Engineer: The target is the UPF0235 protein BB934_13985 from Alphaproteobacteria, possibly one domain of it: METSAWRVRPDGLEVRVRVTPRGGRDAIDGVETLSDGRPVLKVRVRAVPEDGAANEGVRRLLAKALKVPASAVSLEAGATARLKIFSISGEGGMLAAALAKLTGRESP

The starting design is a nanobody: EVQLVESGGGLVQPGGSLRLSCAASDYTSLIDLTGWYRQAPGKGREFVAAIFSDGITVYADSVKGRFTISRDNSKNTVYLQMNSLRAEDTAVYYCAALLKENLQRAYWGQGTQVTVSS

The predicted pose of the binder on its target:
Amino acid sequence: METSAWRVRPDGLEVRVRVTPRGGRDAIDGVETLSDGRPVLKVRVRAVPEDGAANEGVRRLLAKALKVPASAVSLEAGATARLKIFSISGEGGMLAAALAKLTGRESP
Amino acid sequence: EVQLVESGGGLVQPGGSLRLSCAASDYTSLIDLTGWYRQAPGKGREFVAAIFSDGITVYADSVKGRFTISRDNSKNTVYLQMNSLRAEDTAVYYCAALLKENLQRAYWGQGTQVTVSS
């Protein structure tokens, strides 16, 4: 059973994200567990539900929250889905610690 | 130029204690988090602990309850107090720091050897 919405990789961090477009504000709402038991990082973006706009909104939100350049954040999967995989380049353990702090969770 | 200097490593018996230090130049106002990684021979680098500028700490499960990270802002120094040391704690310990405005880029110290051996 996965216990984290993110995974440390050699070149950074991989994050499973559930996106709510038109969420009233850009925000990371915490971690939730999907019905299949997988944890996800819950995010809201103001962007319209057009896939490119929502993807860019999430990318910018993650970059801002983790204080990395937008170019460090890439969409890896789920371009047209609510459930998306993003990668963040950098020191994965330290980025995981930053996400744990933001969401009130312990680092892996 | 950001410089981190580790010290405090050494040889210790199982159950013993060591305190590692990571001194930074006068960059503490720019640093968002400072942490420790370790690397045993033939293994990948492993996150150990981190302390944020606001004092919040995060630990790897393998060291919780035995290691304590702390900071002395007056000395620009972060400490890792290691108690109840075990053979599996043997590694080179590296200090790393990430800046407030760019968490993608880490500055690293040279490493200090910790050896736990009977």

How does it sit?

Analyst: Every structure and binding effect here is computed, and none is measured. Numbering runs sequentially along each chain, without an antibody scheme.

The binder's Leu33, Tyr37 and Leu98 gather around Met94 on a target helix, while its Phe52 lies against Ala97, Ala98 and Lys101. Binder Asp32 and Asp54 form salt bridges with target Lys67 and Lys101, respectively. In CDR3, Leu103 rests on target Leu66 and Lys67, sharing a backbone hydrogen bond with the latter.

Engineer: What does glutamate in place of Phe52, in CDR2, do?

Analyst: Predicted affinity falls sharply, and no reliable pose emerges. The ring covers two target alanines and Lys101, a patch that probably prefers a nonpolar partner despite the lysine's charge. The start remains the working design.

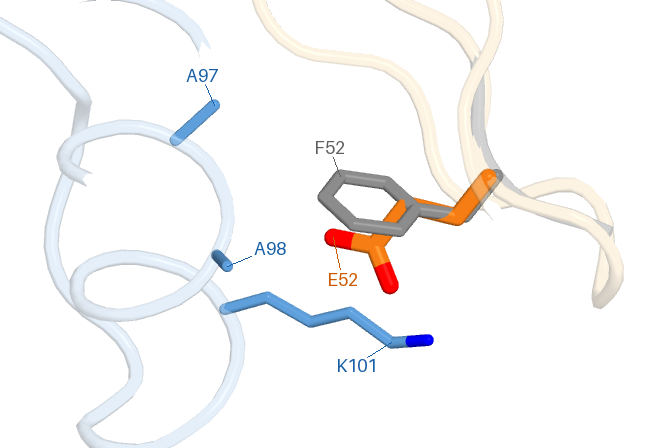
Glutamate in place of Phe52, overlaid on the earlier pose near target Ala97, Ala98 and Lys101, with the old side chain gray, the new orange and the target blue. In every panel, a dashed line is a polar contact in that particular model; the text follows the consensus of the predictions, so the two can differ.

Engineer: And lysine in place of Ala106, in CDR3?

Analyst: It is predicted to be very damaging. Alanine only grazes target Glu91, and although lysine could in principle pair with that acid, the variant has no dependable pose. The contacts don't explain why.

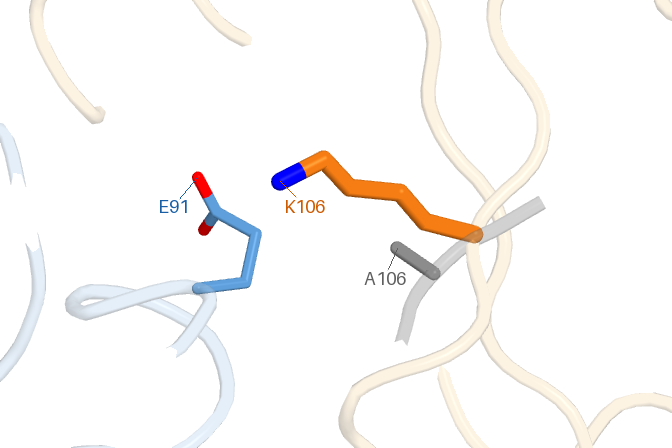
Lysine in place of Ala106, near target Glu91.

Engineer: Asparagine in place of Ala96, also in CDR3?

Analyst: This is predicted to be tolerated, without gain. Asparagine packs against target Met94, which alanine hardly reaches, and binder Trp108 gains a hydrogen bond to target Glu91. The working design still keeps alanine.

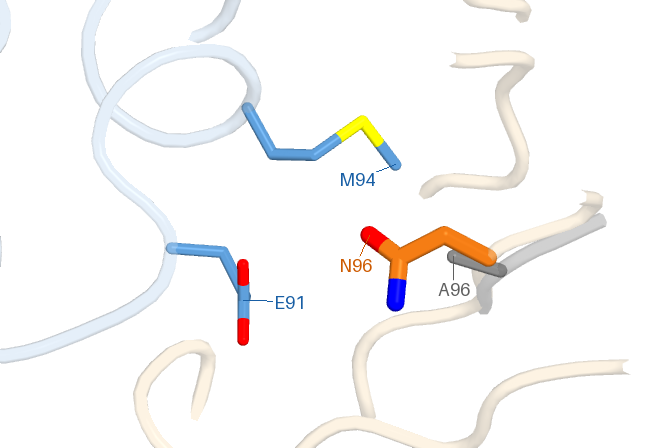
Asparagine in place of Ala96, near target Glu91 and Met94.

Engineer: What about methionine in place of Phe52 with glutamine in place of Val58?

Analyst: Predicted affinity falls steeply. Both original CDR2 residues touch target Ala97, and the variant cannot be placed with confidence. Weaker nonpolar packing on the helix may be responsible, through either replacement.

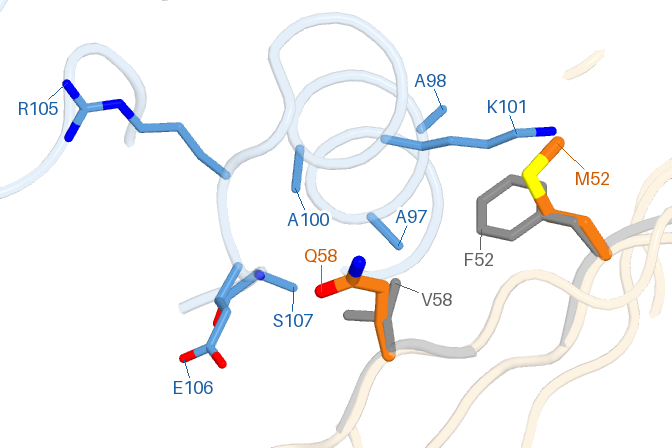
Methionine in place of Phe52 and glutamine in place of Val58, overlaid on the earlier pose near target Ala97, Lys101 and Ser107.

Engineer: Arginine in place of both Phe52 and Gln104?

Analyst: The pair is predicted to be severely damaging, leaving the pose uncertain. Charge arrives where Phe52 meets the target alanines and Gln104 meets target Val68 and Pro69. Either nonpolar patch might disfavor it.

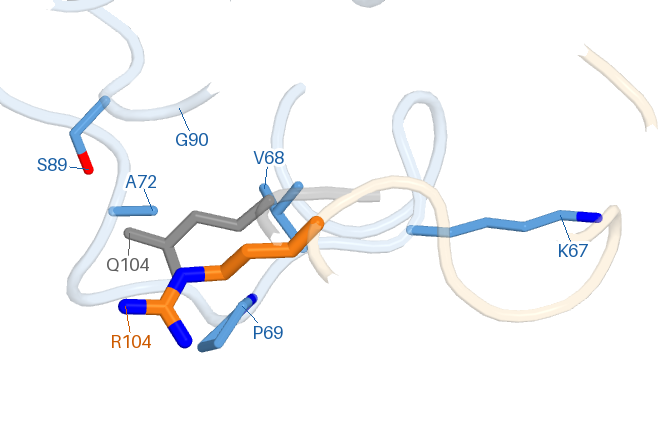
Arginine in place of Gln104, near target Val68 and Pro69.

Engineer: Glutamate in place of both Asp32 and Val58?

Analyst: Predicted affinity holds about level, so neither is kept. In CDR1, the longer acid trades a salt bridge with target Lys67 for one with Lys101. Glu58 retains valine's contact with target Ala97 but loses Ser107.

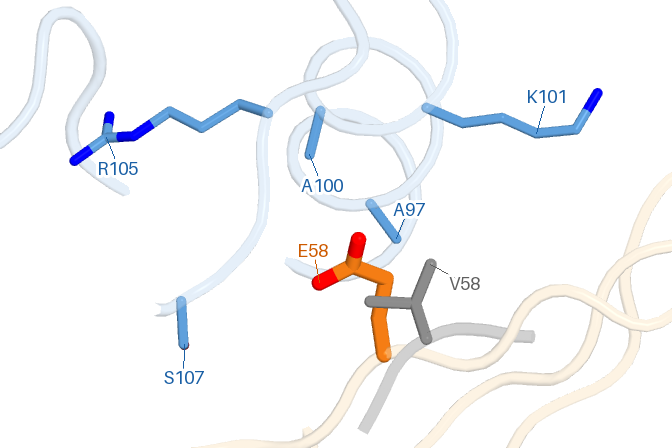
Glutamate in place of Val58, near target Ala97 and Ser107.

Engineer: How does aspartate in place of Leu103 fare?

Analyst: There is a large fall in predicted affinity, with no trustworthy pose. A short, charged side chain is probably a poor substitute for leucine against target Leu66 and Lys67.

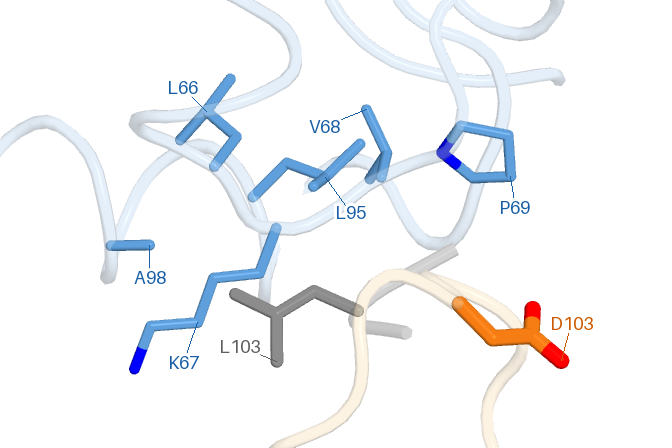
Aspartate in place of Leu103, overlaid on the earlier pose near target Leu66 and Lys67.

Engineer: Isoleucine in place of Thr34, plus serine in place of Asp54?

Analyst: This step is predicted to be damaging, and its pose is unresolved. Thr34, in CDR1, only brushes target Met94, whereas Asp54 pairs with target Lys101. Losing that salt bridge is a plausible cause, though it is not isolated.

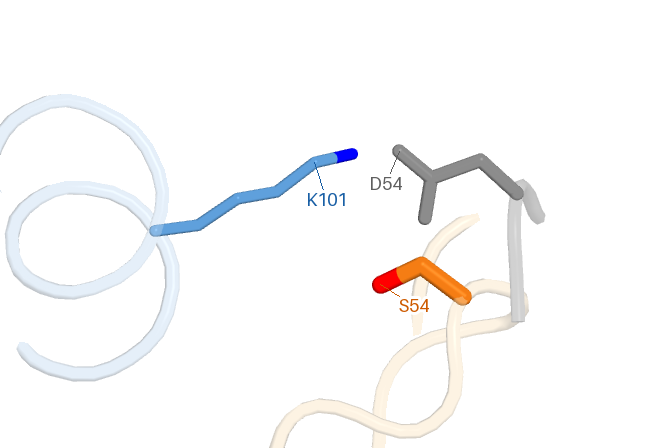
Serine in place of Asp54, near target Lys101.

Engineer: Tyrosine in place of Leu103?

Analyst: Predicted affinity rises greatly, and this becomes the working design. Tyrosine keeps leucine's packing and backbone hydrogen bond while also reaching target Leu95 and Ala98. Its larger ring appears to fill the space between target Leu66 and the Met94 helix.

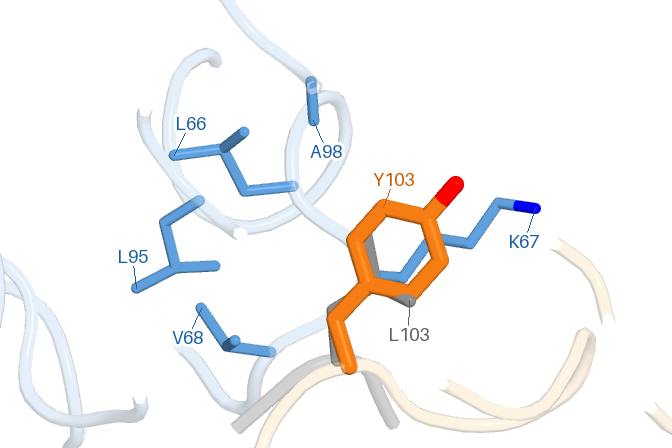
Tyrosine in place of Leu103, near target Leu66, Lys67, Leu95 and Ala98.

Engineer: Then valine in place of Tyr103?

Analyst: That is predicted to be highly damaging. No convincing pose remains, and the short, branched valine probably cannot span target Leu66 and Leu95 as the ring does.

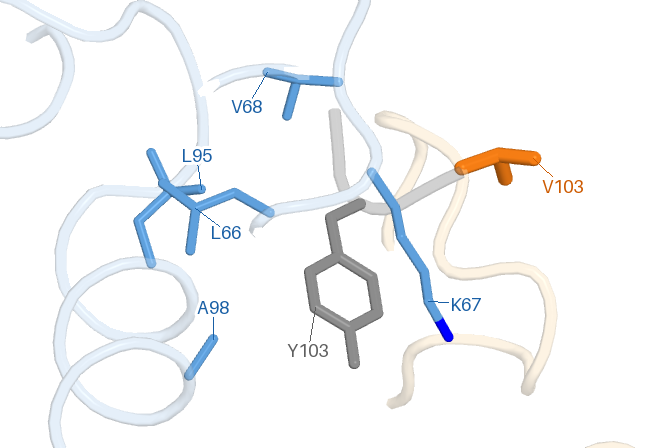
Valine in place of Tyr103, near target Leu66 and Leu95.

Engineer: Phenylalanine in place of Tyr59, with glycine in place of Tyr103?

Analyst: Predicted affinity falls a long way. Glycine preserves the backbone hydrogen bond to target Lys67 but loses all the ring's packing, suggesting that the bond alone is insufficient. Position 59, in CDR2, also loosens its contact with target Ser107 and may contribute.

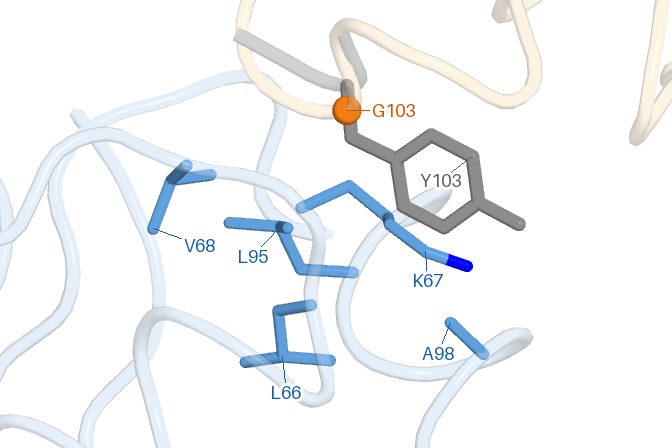
Glycine in place of Tyr103, near target Leu66, Lys67 and Leu95.

Engineer: Threonine in place of Ile56, and leucine in place of Gln104?

Analyst: Together they are predicted to be advantageous, and both join the working design. Position 56, in CDR2, keeps target Lys101 but loses Glu106. Position 104 still touches target Pro69, whose nonpolar ring may suit leucine better. Framework Arg45 also gains a salt bridge with target Glu91, so the source of the gain is unclear.

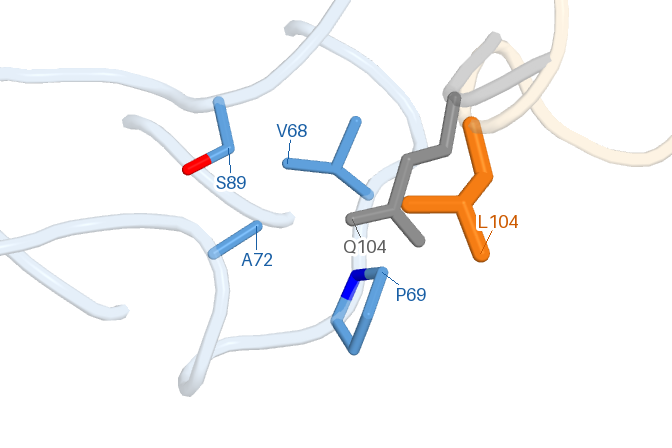
Leucine in place of Gln104, near target Val68, Pro69, Ala72 and Ser89.

Engineer: Glycine in place of Phe52, with phenylalanine in place of Leu98?

Analyst: Predicted affinity falls, so neither stays. In CDR3, Phe98 adds target Glu91 and Leu95 to leucine's Met94 contact, but Gly52 has no lasting hold on the target. Losing the ring against target Ala98 and Lys101 may outweigh the added packing.

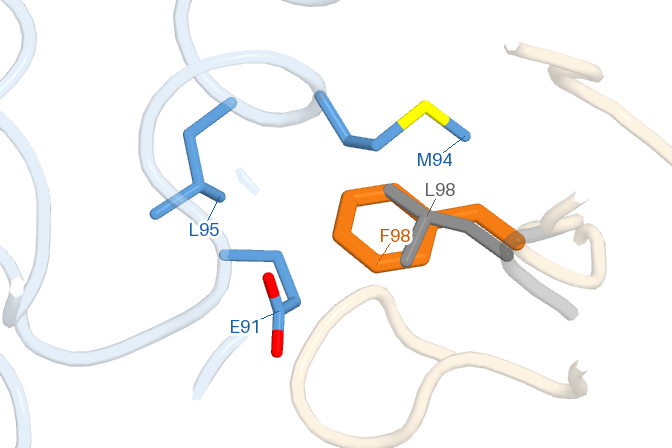
Phenylalanine in place of Leu98, near target Glu91, Met94 and Leu95.

Engineer: Isoleucine in place of Leu33, in CDR1?

Analyst: Predicted affinity rises, and the replacement is kept. Both isomers lie against target Met94, and binder Tyr37 loses a hydrogen bond to target Gly93, so the contacts leave this gain unexplained.

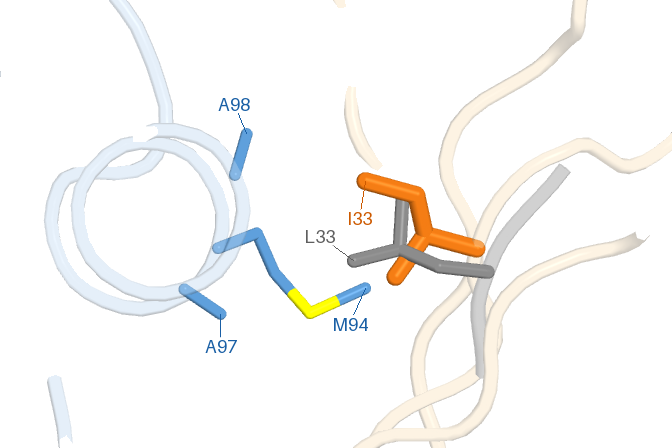
Isoleucine in place of Leu33, near target Met94, Ala97 and Ala98.

Engineer: Arginine in place of Val58, with valine in place of Ala96?

Analyst: This step is predicted to be advantageous, and both carry forward. Position 58 trades target Ser107 and Pro108 for Ala97 and Glu106, and the long arginine donates a hydrogen bond to the backbone of target Arg105. Val96 meets target Met94 more fully than alanine. Either could help, although asparagine at 96 makes that contact without benefit.

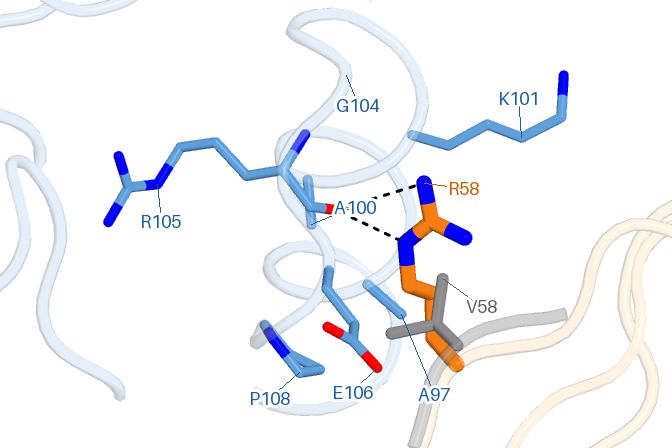
Arginine in place of Val58, near target Ala97, Arg105 and Glu106.

Engineer: Tyrosine in place of Phe52, and isoleucine in place of Tyr103?

Analyst: The combination is predicted to be strongly damaging, with no credible pose. Isoleucine may, like valine, fit poorly between target Leu66 and Leu95, but the new hydroxyl near the target alanines could also hurt.

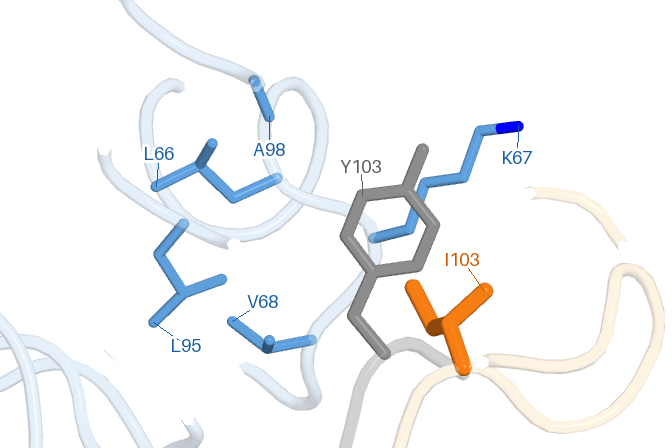
Isoleucine in place of Tyr103, overlaid on the earlier pose near target Leu66, Lys67 and Leu95.

Engineer: Which design is best overall?

Analyst: The one carrying Ile33, Thr56, Arg58, Val96, Tyr103 and Leu104, with predicted affinity far above the start: EVQLVESGGGLVQPGGSLRLSCAASDYTSLIDITGWYRQAPGKGREFVAAIFSDGTTRYADSVKGRFTISRDNSKNTVYLQMNSLRAEDTAVYYCVALLKENYLRAYWGQGTQVTVSS

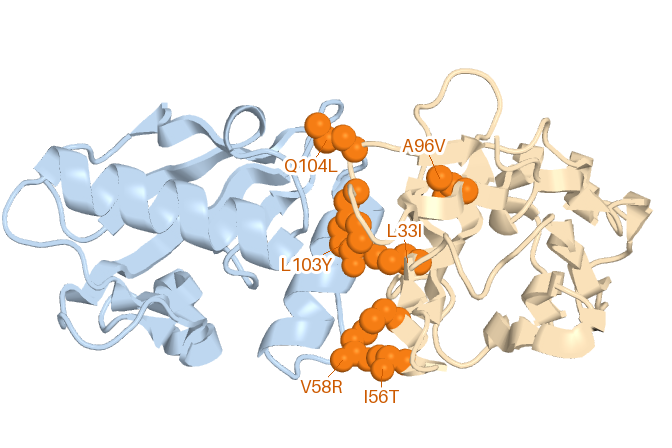
The final complex, with the target pale blue, the binder pale orange and side chains that differ from the start as orange spheres.

Engineer: What does this target want from a binder?

Analyst: The predictions favor nonpolar packing around target Met94, supplied by binder Ile33, Tyr37, Phe47, Val96 and Leu98. They also favor two binder rings: Phe52 over target Ala97, Ala98 and Lys101, and Tyr103 spanning target Leu66 and Leu95 while its backbone bonds to Lys67. Beside it, binder Leu104 covers target Val68 and Pro69.

Around this core, the favored design is polar. Its Asp32 and Asp54 pair with target Lys67 and Lys101, its Arg58 bonds to the target backbone, and its Trp108 bonds to target Glu91. The replacements at 56, 58, 96 and 104 are supported only as pairs.

The predictions argue against charge or loss of the ring at binder position 52, against small, acidic or beta-branched residues at 103, and against lysine at 106. A nearby opposite charge on the target is not enough reason to give up nonpolar packing.